# A minibinder for a YprB ribonuclease H-like protein

A tyrosine on one helix of the target stood out at this site, surrounded by side chains from the binder's opening loop and first helix. The target was a YprB ribonuclease H-like domain-containing protein from unclassified Elusimicrobiota, and the binder had 72 residues. All structures and binding effects described here were computed, and none was measured.

Target sequence: MGDDSTKFSKLTPGTTAGDTAYLDIETNWDRQITVIGIHHEVRGTVQLVRPHITREGLLSALEGIGRIVTYGGATFDLPCIHRALGVDLKLRYMHLDLQYPCRKKNLKGGLKRVEVLLGIHRDSEGMTGLDALRLWQEYEAGSQEALEALLRYNRDDIENLPIIERKVAAHTP

Starting binder: DLSEWGFSEEELESVREFDAAMLKFDRLLEKIIEEYSDDPEIKRKAQALLFTRKDNADEFMDEFVALILSIQ

The predicted pose of the binder on its target:
């Protein structure tokens, strides 16, 4: 009876790239979540934006996913989501924090430095998490252009994660 | 899921210890933010450290110690 693999596909660790969600959040200065970005290489990118971030919206965006990949999310993104929405994603999904594979291969210094070391280019160079904080403040002050820039920054981060994952897997220290 | 990346059990324990320590630093920074809520310079520095750790964990400890010394 019953191959249980389809029943547990969204809870099954280490499957294909099609089962992986690449996740990154943005916050304001008080660490309230402003954006949750979720990238799936087949389905595309979904960005949940404050005040429309809900537990149900997050879980819907992650439907059918077996694995979540982040950079630095074990100690920042996932705890923030748990605090804000009451969902402990580490208990529901396999989680890979690319920070540790990168560091094991001597790829250190933060996400932007790791991208440089791996030869990954982004057009929106020079932006940091502190710039993301400033852009949200500008959006709250009325700048729709700032929100668009923040969303682009977040999208670049999550869409680069699968590239980083593949390159670090092949990297020889 | 780090076992697929060649992490030994000893290395996995080190990762768990590192994660726990980082979360403890977050709690300490949150306490500083609350304790010094009426001092915007200290509050902002502590808030920035919560983000600096994600962007550049290697420099976090030096900046954290500098903050602690500045409020003593």
């Amino acid at each position: 009876m019953g191959d249980d693999s389809t029943k547990f596909s969204k809870l099954t660790p280490g499957t294909t790239a099609g089962d992986t969600a690449y996740l990154d959040i943005e916050t304001n200065w008080d660490r309230q979540i402003t954006v949750i970005g979720i990238h799936h290489e087949v389905r595309g990118t979904v960005q949940l934006v404050r005040p429309h971030i809900t537990r149900e919206g997050l879980l819907s965006a992650l439907e059918g996913i077996g694995r979540i990949v982040t950079y630095g999310g074990a100690t920042f993104d996932l705890p923030c989501i748990h605090r804000a929405l009451g969902v402990d994603l580490k208990l529901r999904y396999m989680h890979l924090d690319l920070q540790y594979p990168c560091r094991k291969k001597n790829l250190k210094g933060g996400l932007k430095r790791v991208e440089v070391l791996l030869g990954i280019h982004r057009d929106s160079e020079g932006m940091t998490g502190l710039d993301a904080l400033r852009l949200w403040q500008e959006y709250e002050a009325g700048s729709q252009e700032a929100l668009e820039a923040l969303l682009r920054y977040n999208r670049d981060d999550i869409e680069n994660l699968p590239i980083i994952e593949r390159k670090v897997a092949a990297h020889t220290p | 899921d780090l076992s697929e990346w060649g992490f030994s059990e000893e290395e996995l324990e080190s990762v768990r210890e590192f994660d726990a320590a980082m979360l403890k630093f977050d709690r300490l920074l949150e306490k500083i933010i609350e304790e010094y809520s009426d001092d915007p310079e200290i509050k902002r520095k502590a808030q920035a450290l919560l983000f600096t750790r994600k962007d550049n964990a290697d420099e976090f400890m030096d900046e954290f110690v500098a903050l602690i010394l500045s409020i003593q």

Each design was built on the baseline, the best binder up to that point, and compared with it.

## Around target Tyr100, Thr75 and Trp29

D19Y replaced a first-helix aspartate that lay against target Thr75 and hydrogen-bonded to Tyr100. The predicted hold on the target was far looser. No reliable binding pose emerged, suggesting that a bulky ring could not stand in for the small hydrogen-bond acceptor.

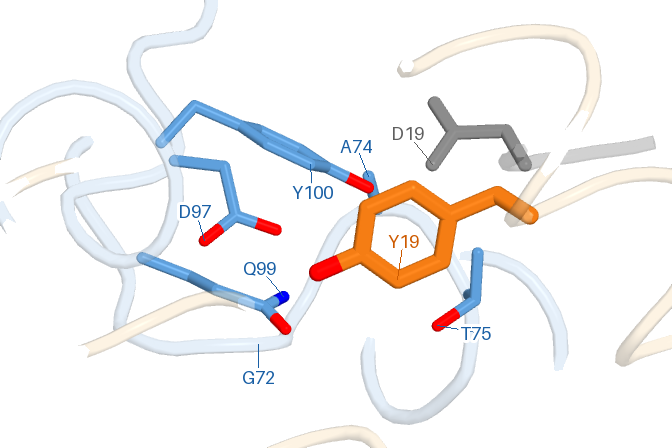
D19Y overlaid on the earlier pose near target Thr75 and Tyr100, with the old side chain gray, the new one orange and target residues blue. These views use one predicted model apiece and draw its polar contacts as dashes; the discussion ignores those that don't recur across predictions.

R53Y changed a second-helix arginine that hydrogen-bonded to target Thr75 and its backbone, close to the like-charged Arg31. The model left recognition about the same, and the baseline stayed. Tyrosine kept the backbone bond and packed against target Thr75 and Phe76, apparently an even trade.

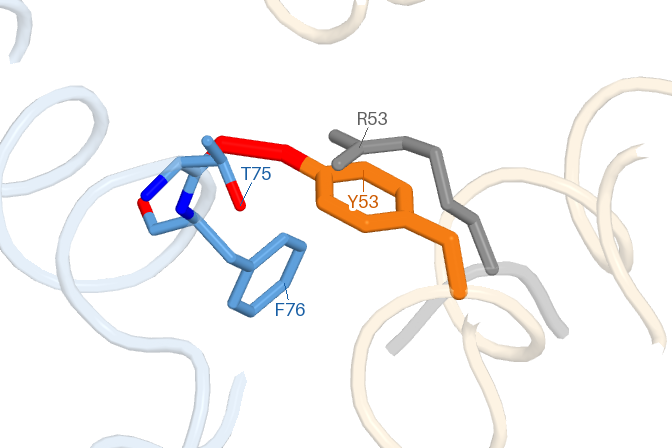
R53Y beside target Thr75 and Phe76.

L28I and A48I came together. Binder Leu28, in the first helix, had no lasting target contact, while Ala48, in the second, only grazed target Trp29. Predicted binding was stronger, and this design became the baseline. Ile28 stayed off the interface, but Ile48 rested against the tryptophan. Extra hydrophobic contact was a plausible cause, though neither mutation was tested alone.

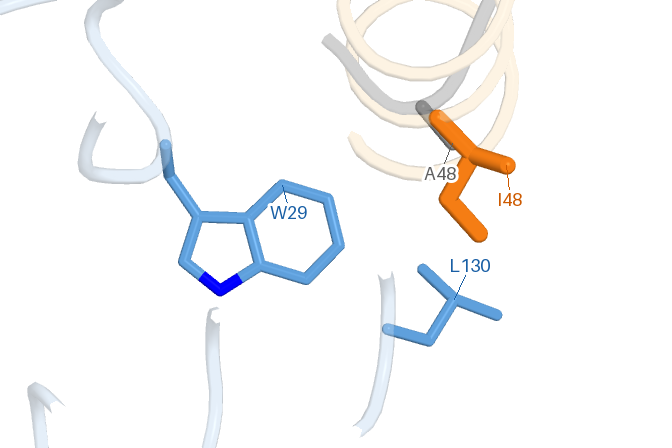
A48I with target Trp29 and Leu130.

## The opening loop and the two helices

F7M and E30P altered binder Phe7, a loop residue lying on target Tyr100, Pro101 and Lys104, and first-helix Glu30, which brushed target Arg83. The interaction was predicted to be disfavoured. Met7 retained Tyr100 and Lys104, and Pro30 met target Arg31. Losing the aromatic ring or straining the helix with proline could each have been responsible.

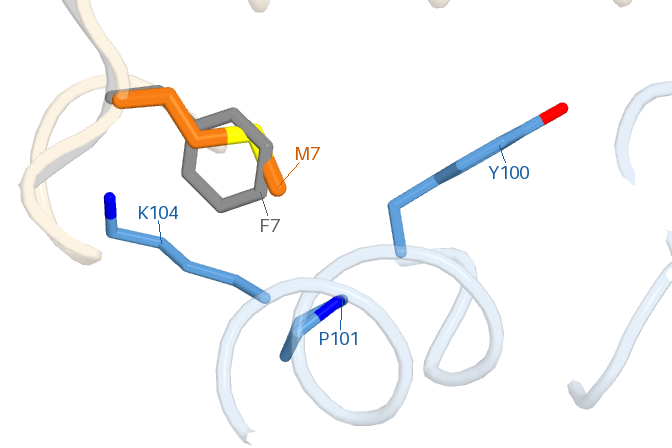
F7M with target Tyr100, Pro101 and Lys104.

M22H replaced a first-helix methionine resting on target Thr75. The swap gave a weaker predicted binder. Histidine still reached Thr75, but binder Lys54 lost target Phe76, and binder Asp58 lost its salt bridge to target Arg103. The rigid, more polar ring may have shifted the binder's seating.

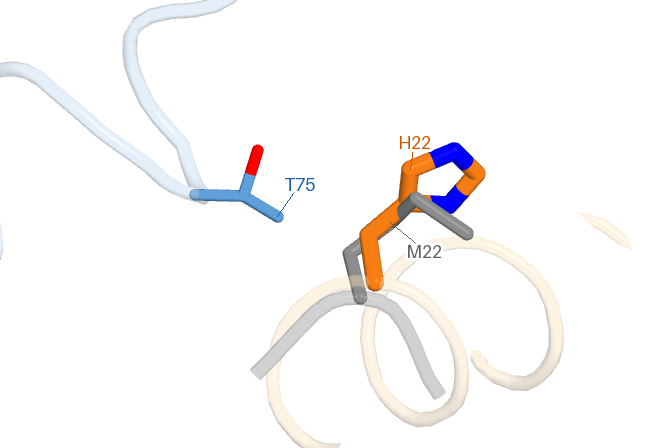
M22H beside target Thr75.

F7A and F18W changed two binder phenylalanines, in the loop and first helix, that both touched target Tyr100. The modelled grip loosened. Ala7 made no stable contact, and Trp18 lay against target Arg103 instead. Both positions had thus left the tyrosine, a likely cost that could not be divided between them.

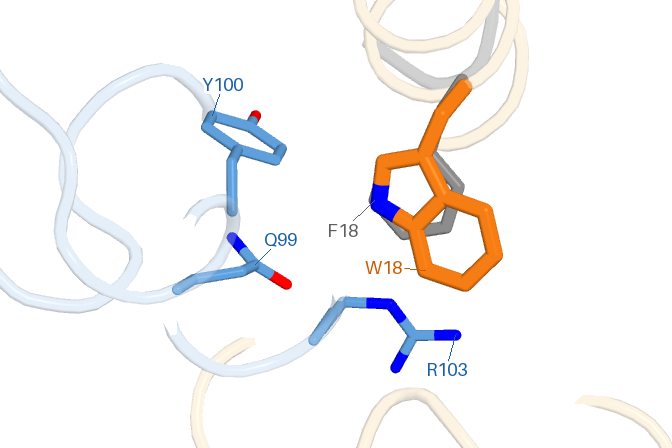
F18W among target Gln99, Tyr100 and Arg103.

F7M was next paired with R53Y, replacing the loop ring on target Tyr100 and the arginine bonded to target Thr75. The model indicated impaired recognition. Met7 still touched Tyr100 and Lys104, while Tyr53 kept only the Thr75 backbone bond. Because R53Y alone had been neutral on the earlier baseline, F7M was the likelier cause.

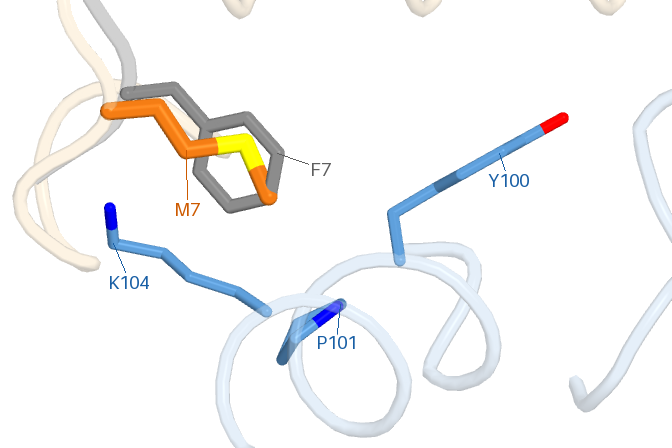
F7M against target Tyr100, Pro101 and Lys104.

## Along the first helix

E11A removed the binder glutamate that formed a salt bridge with target Lys104. Computed binding was weaker than the baseline's. Alanine made no lasting contact, which suggested that the charge pair mattered.

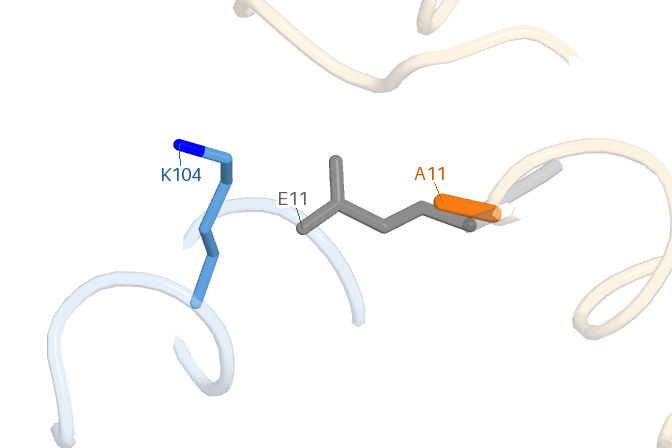
E11A near target Lys104.

E11R, L23V and L50P changed that same glutamate, a first-helix leucine on target Thr75, and a second-helix leucine on target Arg31. The predicted interaction was strongly disfavoured. Arg11 faced the positive Lys104, Val23 only skimmed target Pro79, and Pro50 touched target Arg31 and Phe76. Binder Lys54 also lost its salt bridge to target Asp77. Repulsion, reduced packing and helix distortion could all have contributed.

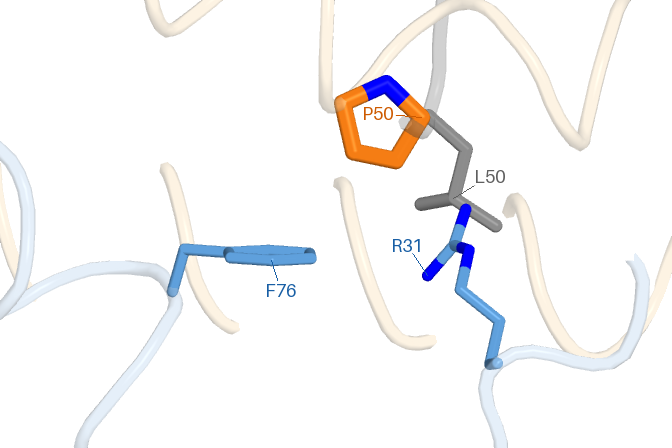
L50P with target Arg31 and Phe76.

V15I enlarged a binder valine that sat against target Tyr100. The result was a roughly equal predicted binder and was not kept. Isoleucine made the same contact, so the extra carbon seemed to fit without adding much.

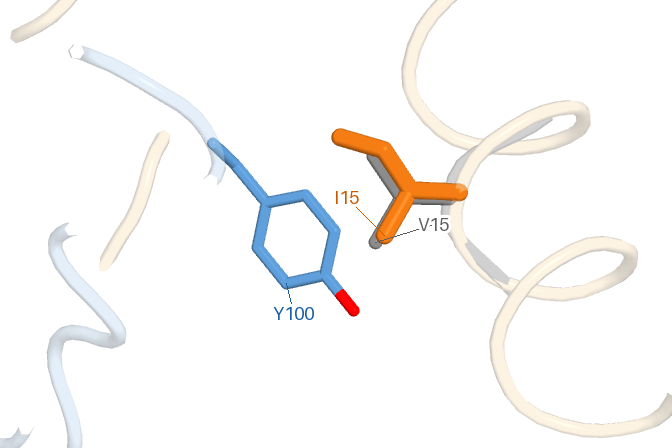
V15I beside target Tyr100.

L23E and N56T replaced the binder leucine on target Thr75 and an asparagine, in the loop after the second helix, that grazed target Gly109 and Gly110. The computed hold was looser. Neither new residue maintained a contact. Trading hydrophobic packing for a charge was a plausible cost, although N56T could have shared the blame.

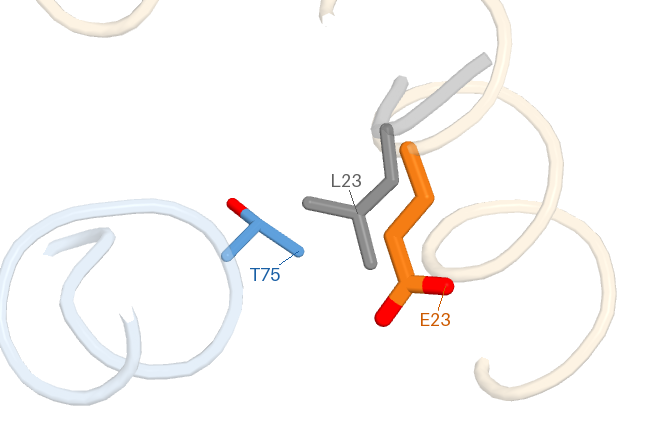
L23E near target Thr75.

## The rim of target Tyr100

F7Q and D19E changed the binder's loop phenylalanine on target Tyr100 and the aspartate hydrogen-bonded to it. Recognition was predicted to suffer. Glu19 preserved the bond and packed against target Ala74, Thr75 and Tyr100, but Gln7 hardly reached the target, and binder Leu2 lost its contacts. This pointed toward the missing ring without clearing D19E.

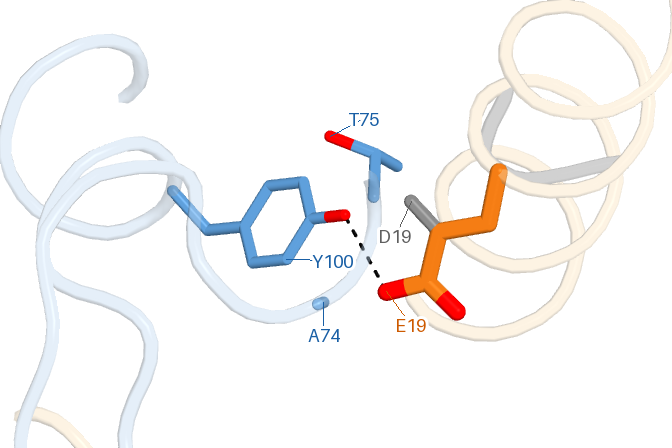
D19E with target Ala74, Thr75 and Tyr100.

L2E and N56D put acids in place of binder Leu2, which lay on target Tyr100 and Pro101 from the opening loop, and Asn56, near the target glycines. Modelled binding fell below the baseline. Glu2 moved to target Leu96, and Asp56 had no stable contact. A carboxylate probably suited the ring surfaces poorly, though its effect was not isolated.

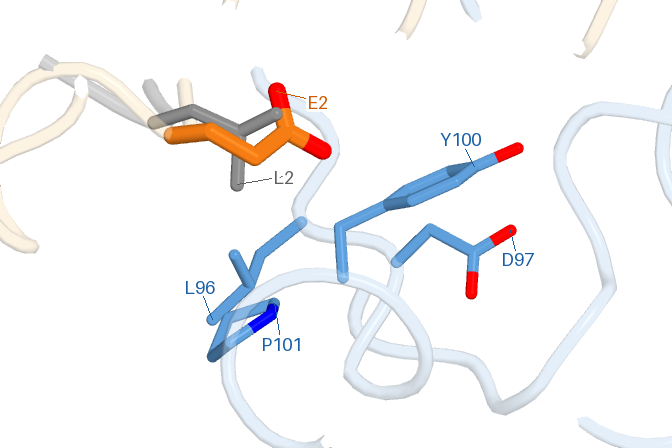
L2E among target Leu96, Asp97, Tyr100 and Pro101.

E11D shortened the binder acid paired with target Lys104. The predicted interaction was essentially unaffected, and the baseline stayed. Aspartate kept the salt bridge, suggesting that charge counted for more than length.

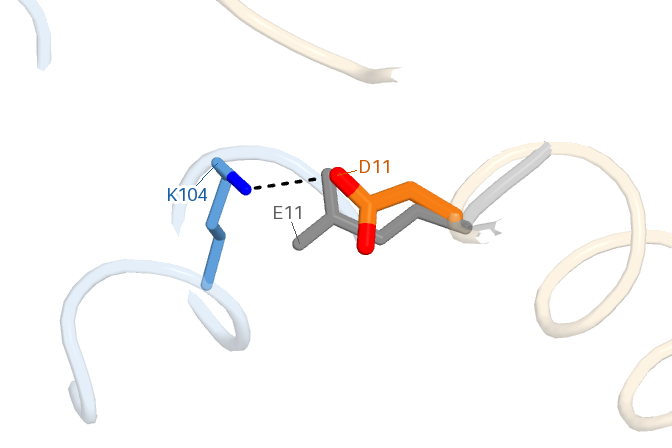
E11D with target Lys104.

L2R replaced the binder leucine on target Tyr100 and Pro101, with no accompanying mutation. It produced a weaker predicted binder. Arginine kept Tyr100 but lost Pro101. With either charge faring poorly, the position appeared to prefer a hydrophobic side chain.

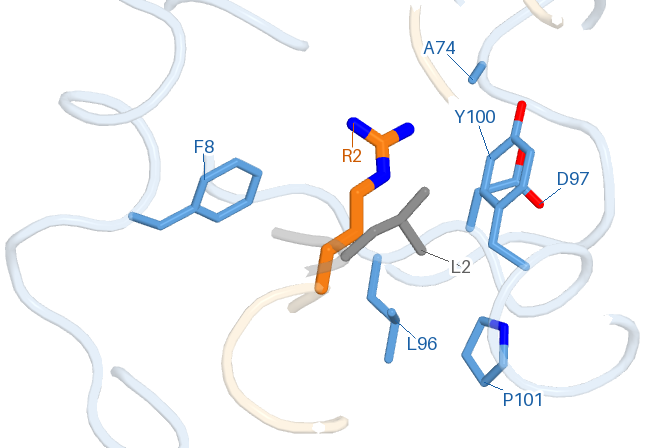
L2R among target Leu96, Asp97, Tyr100 and Pro101.

## Around target Arg31

D26A removed a first-helix aspartate that formed a salt bridge with target Arg31. The predicted hold was firmer, and this became the baseline. Alanine had no lasting contact, but binder Leu23 gained target Pro79, and binder Phe51 shifted from target Gly129 and Leu133 to Trp29 and Arg31. Repacking or alanine's preference for helices may have helped, but the contacts gave no clear explanation.

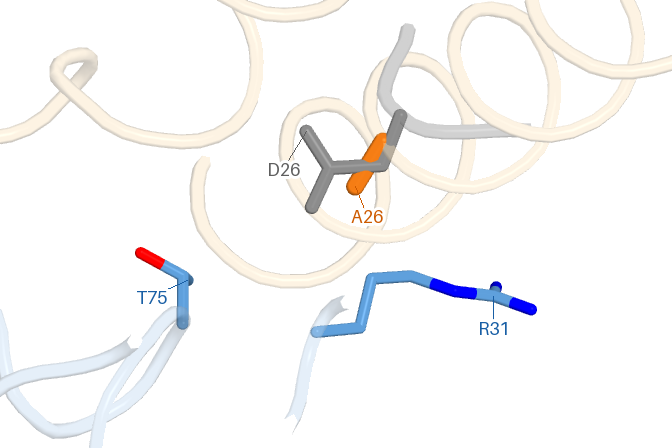
D26A near target Arg31 and Thr75.

F7Y, E30R and F51L came together. Binder Phe7 lay on target Tyr100, Pro101 and Lys104, Glu30 now formed salt bridges with target Arg31 and Arg83, and second-helix Phe51 rested on target Trp29 and Arg31. The model indicated enhanced recognition, and all three were kept. Tyr7 gave up Pro101 but hydrogen-bonded to the Tyr100 backbone, while Leu51 added target Leu133. Arg30 packed against Arg31 despite the like-charged Arg83 nearby. The new bond and packing may have outweighed the lost salt bridges, but no mutation could be credited individually.

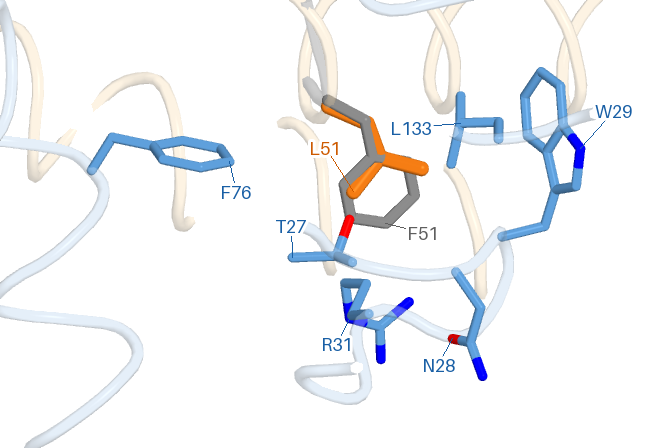
F51L among target Trp29, Arg31, Phe76 and Leu133.

## The whole interface

That last design was the best overall, carrying F7Y, D26A, L28I, E30R, A48I and F51L. It was predicted to bind far better than the starting binder, with a confidently modelled interface.

Final binder: DLSEWGYSEEELESVREFDAAMLKFARILRKIIEEYSDDPEIKRKAQILLLTRKDNADEFMDEFVALILSIQ

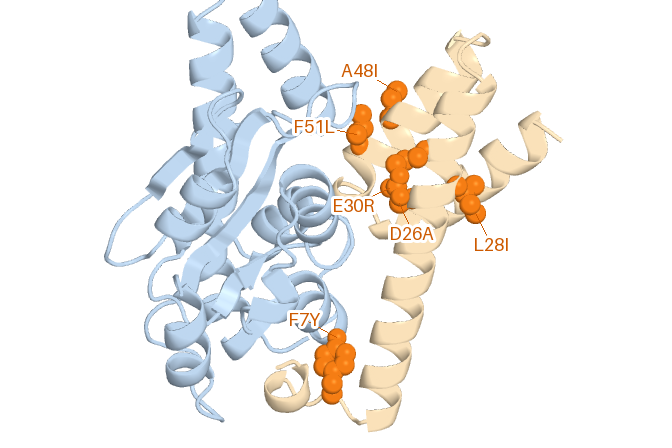
The final complex, with the target pale blue, the binder pale orange and side chains changed from the start as orange spheres.

The predictions favoured a largely hydrophobic collar around target Tyr100: leucine at binder position 2, an aromatic ring at 7, valine or isoleucine at 15 and phenylalanine at 18. They also favoured aspartate at 19 to accept the target tyrosine's hydrogen bond, and either acid at 11 for target Lys104. Binder Met22 and Leu23 covered target Thr75, while aliphatic residues at 48 and 51 lay against target Trp29.

Binder Trp5, on target Leu96, Pro101, Val168 and Ala169, was never varied. Nor were the salt bridges from binder Lys54 to target Asp24 and Asp77, or from binder Asp58 to target Arg103, so their importance remained untested.

The models argued against charge at binder position 2, non-aromatic residues at 7, loss of the acid at 11, tyrosine at 19 and histidine at 22. Helix prolines and glutamate at 23 were also suspect, though seen only in combinations. Acids facing target Arg31 and Arg83 appeared dispensable, since the best predicted design had none at 26 or 30.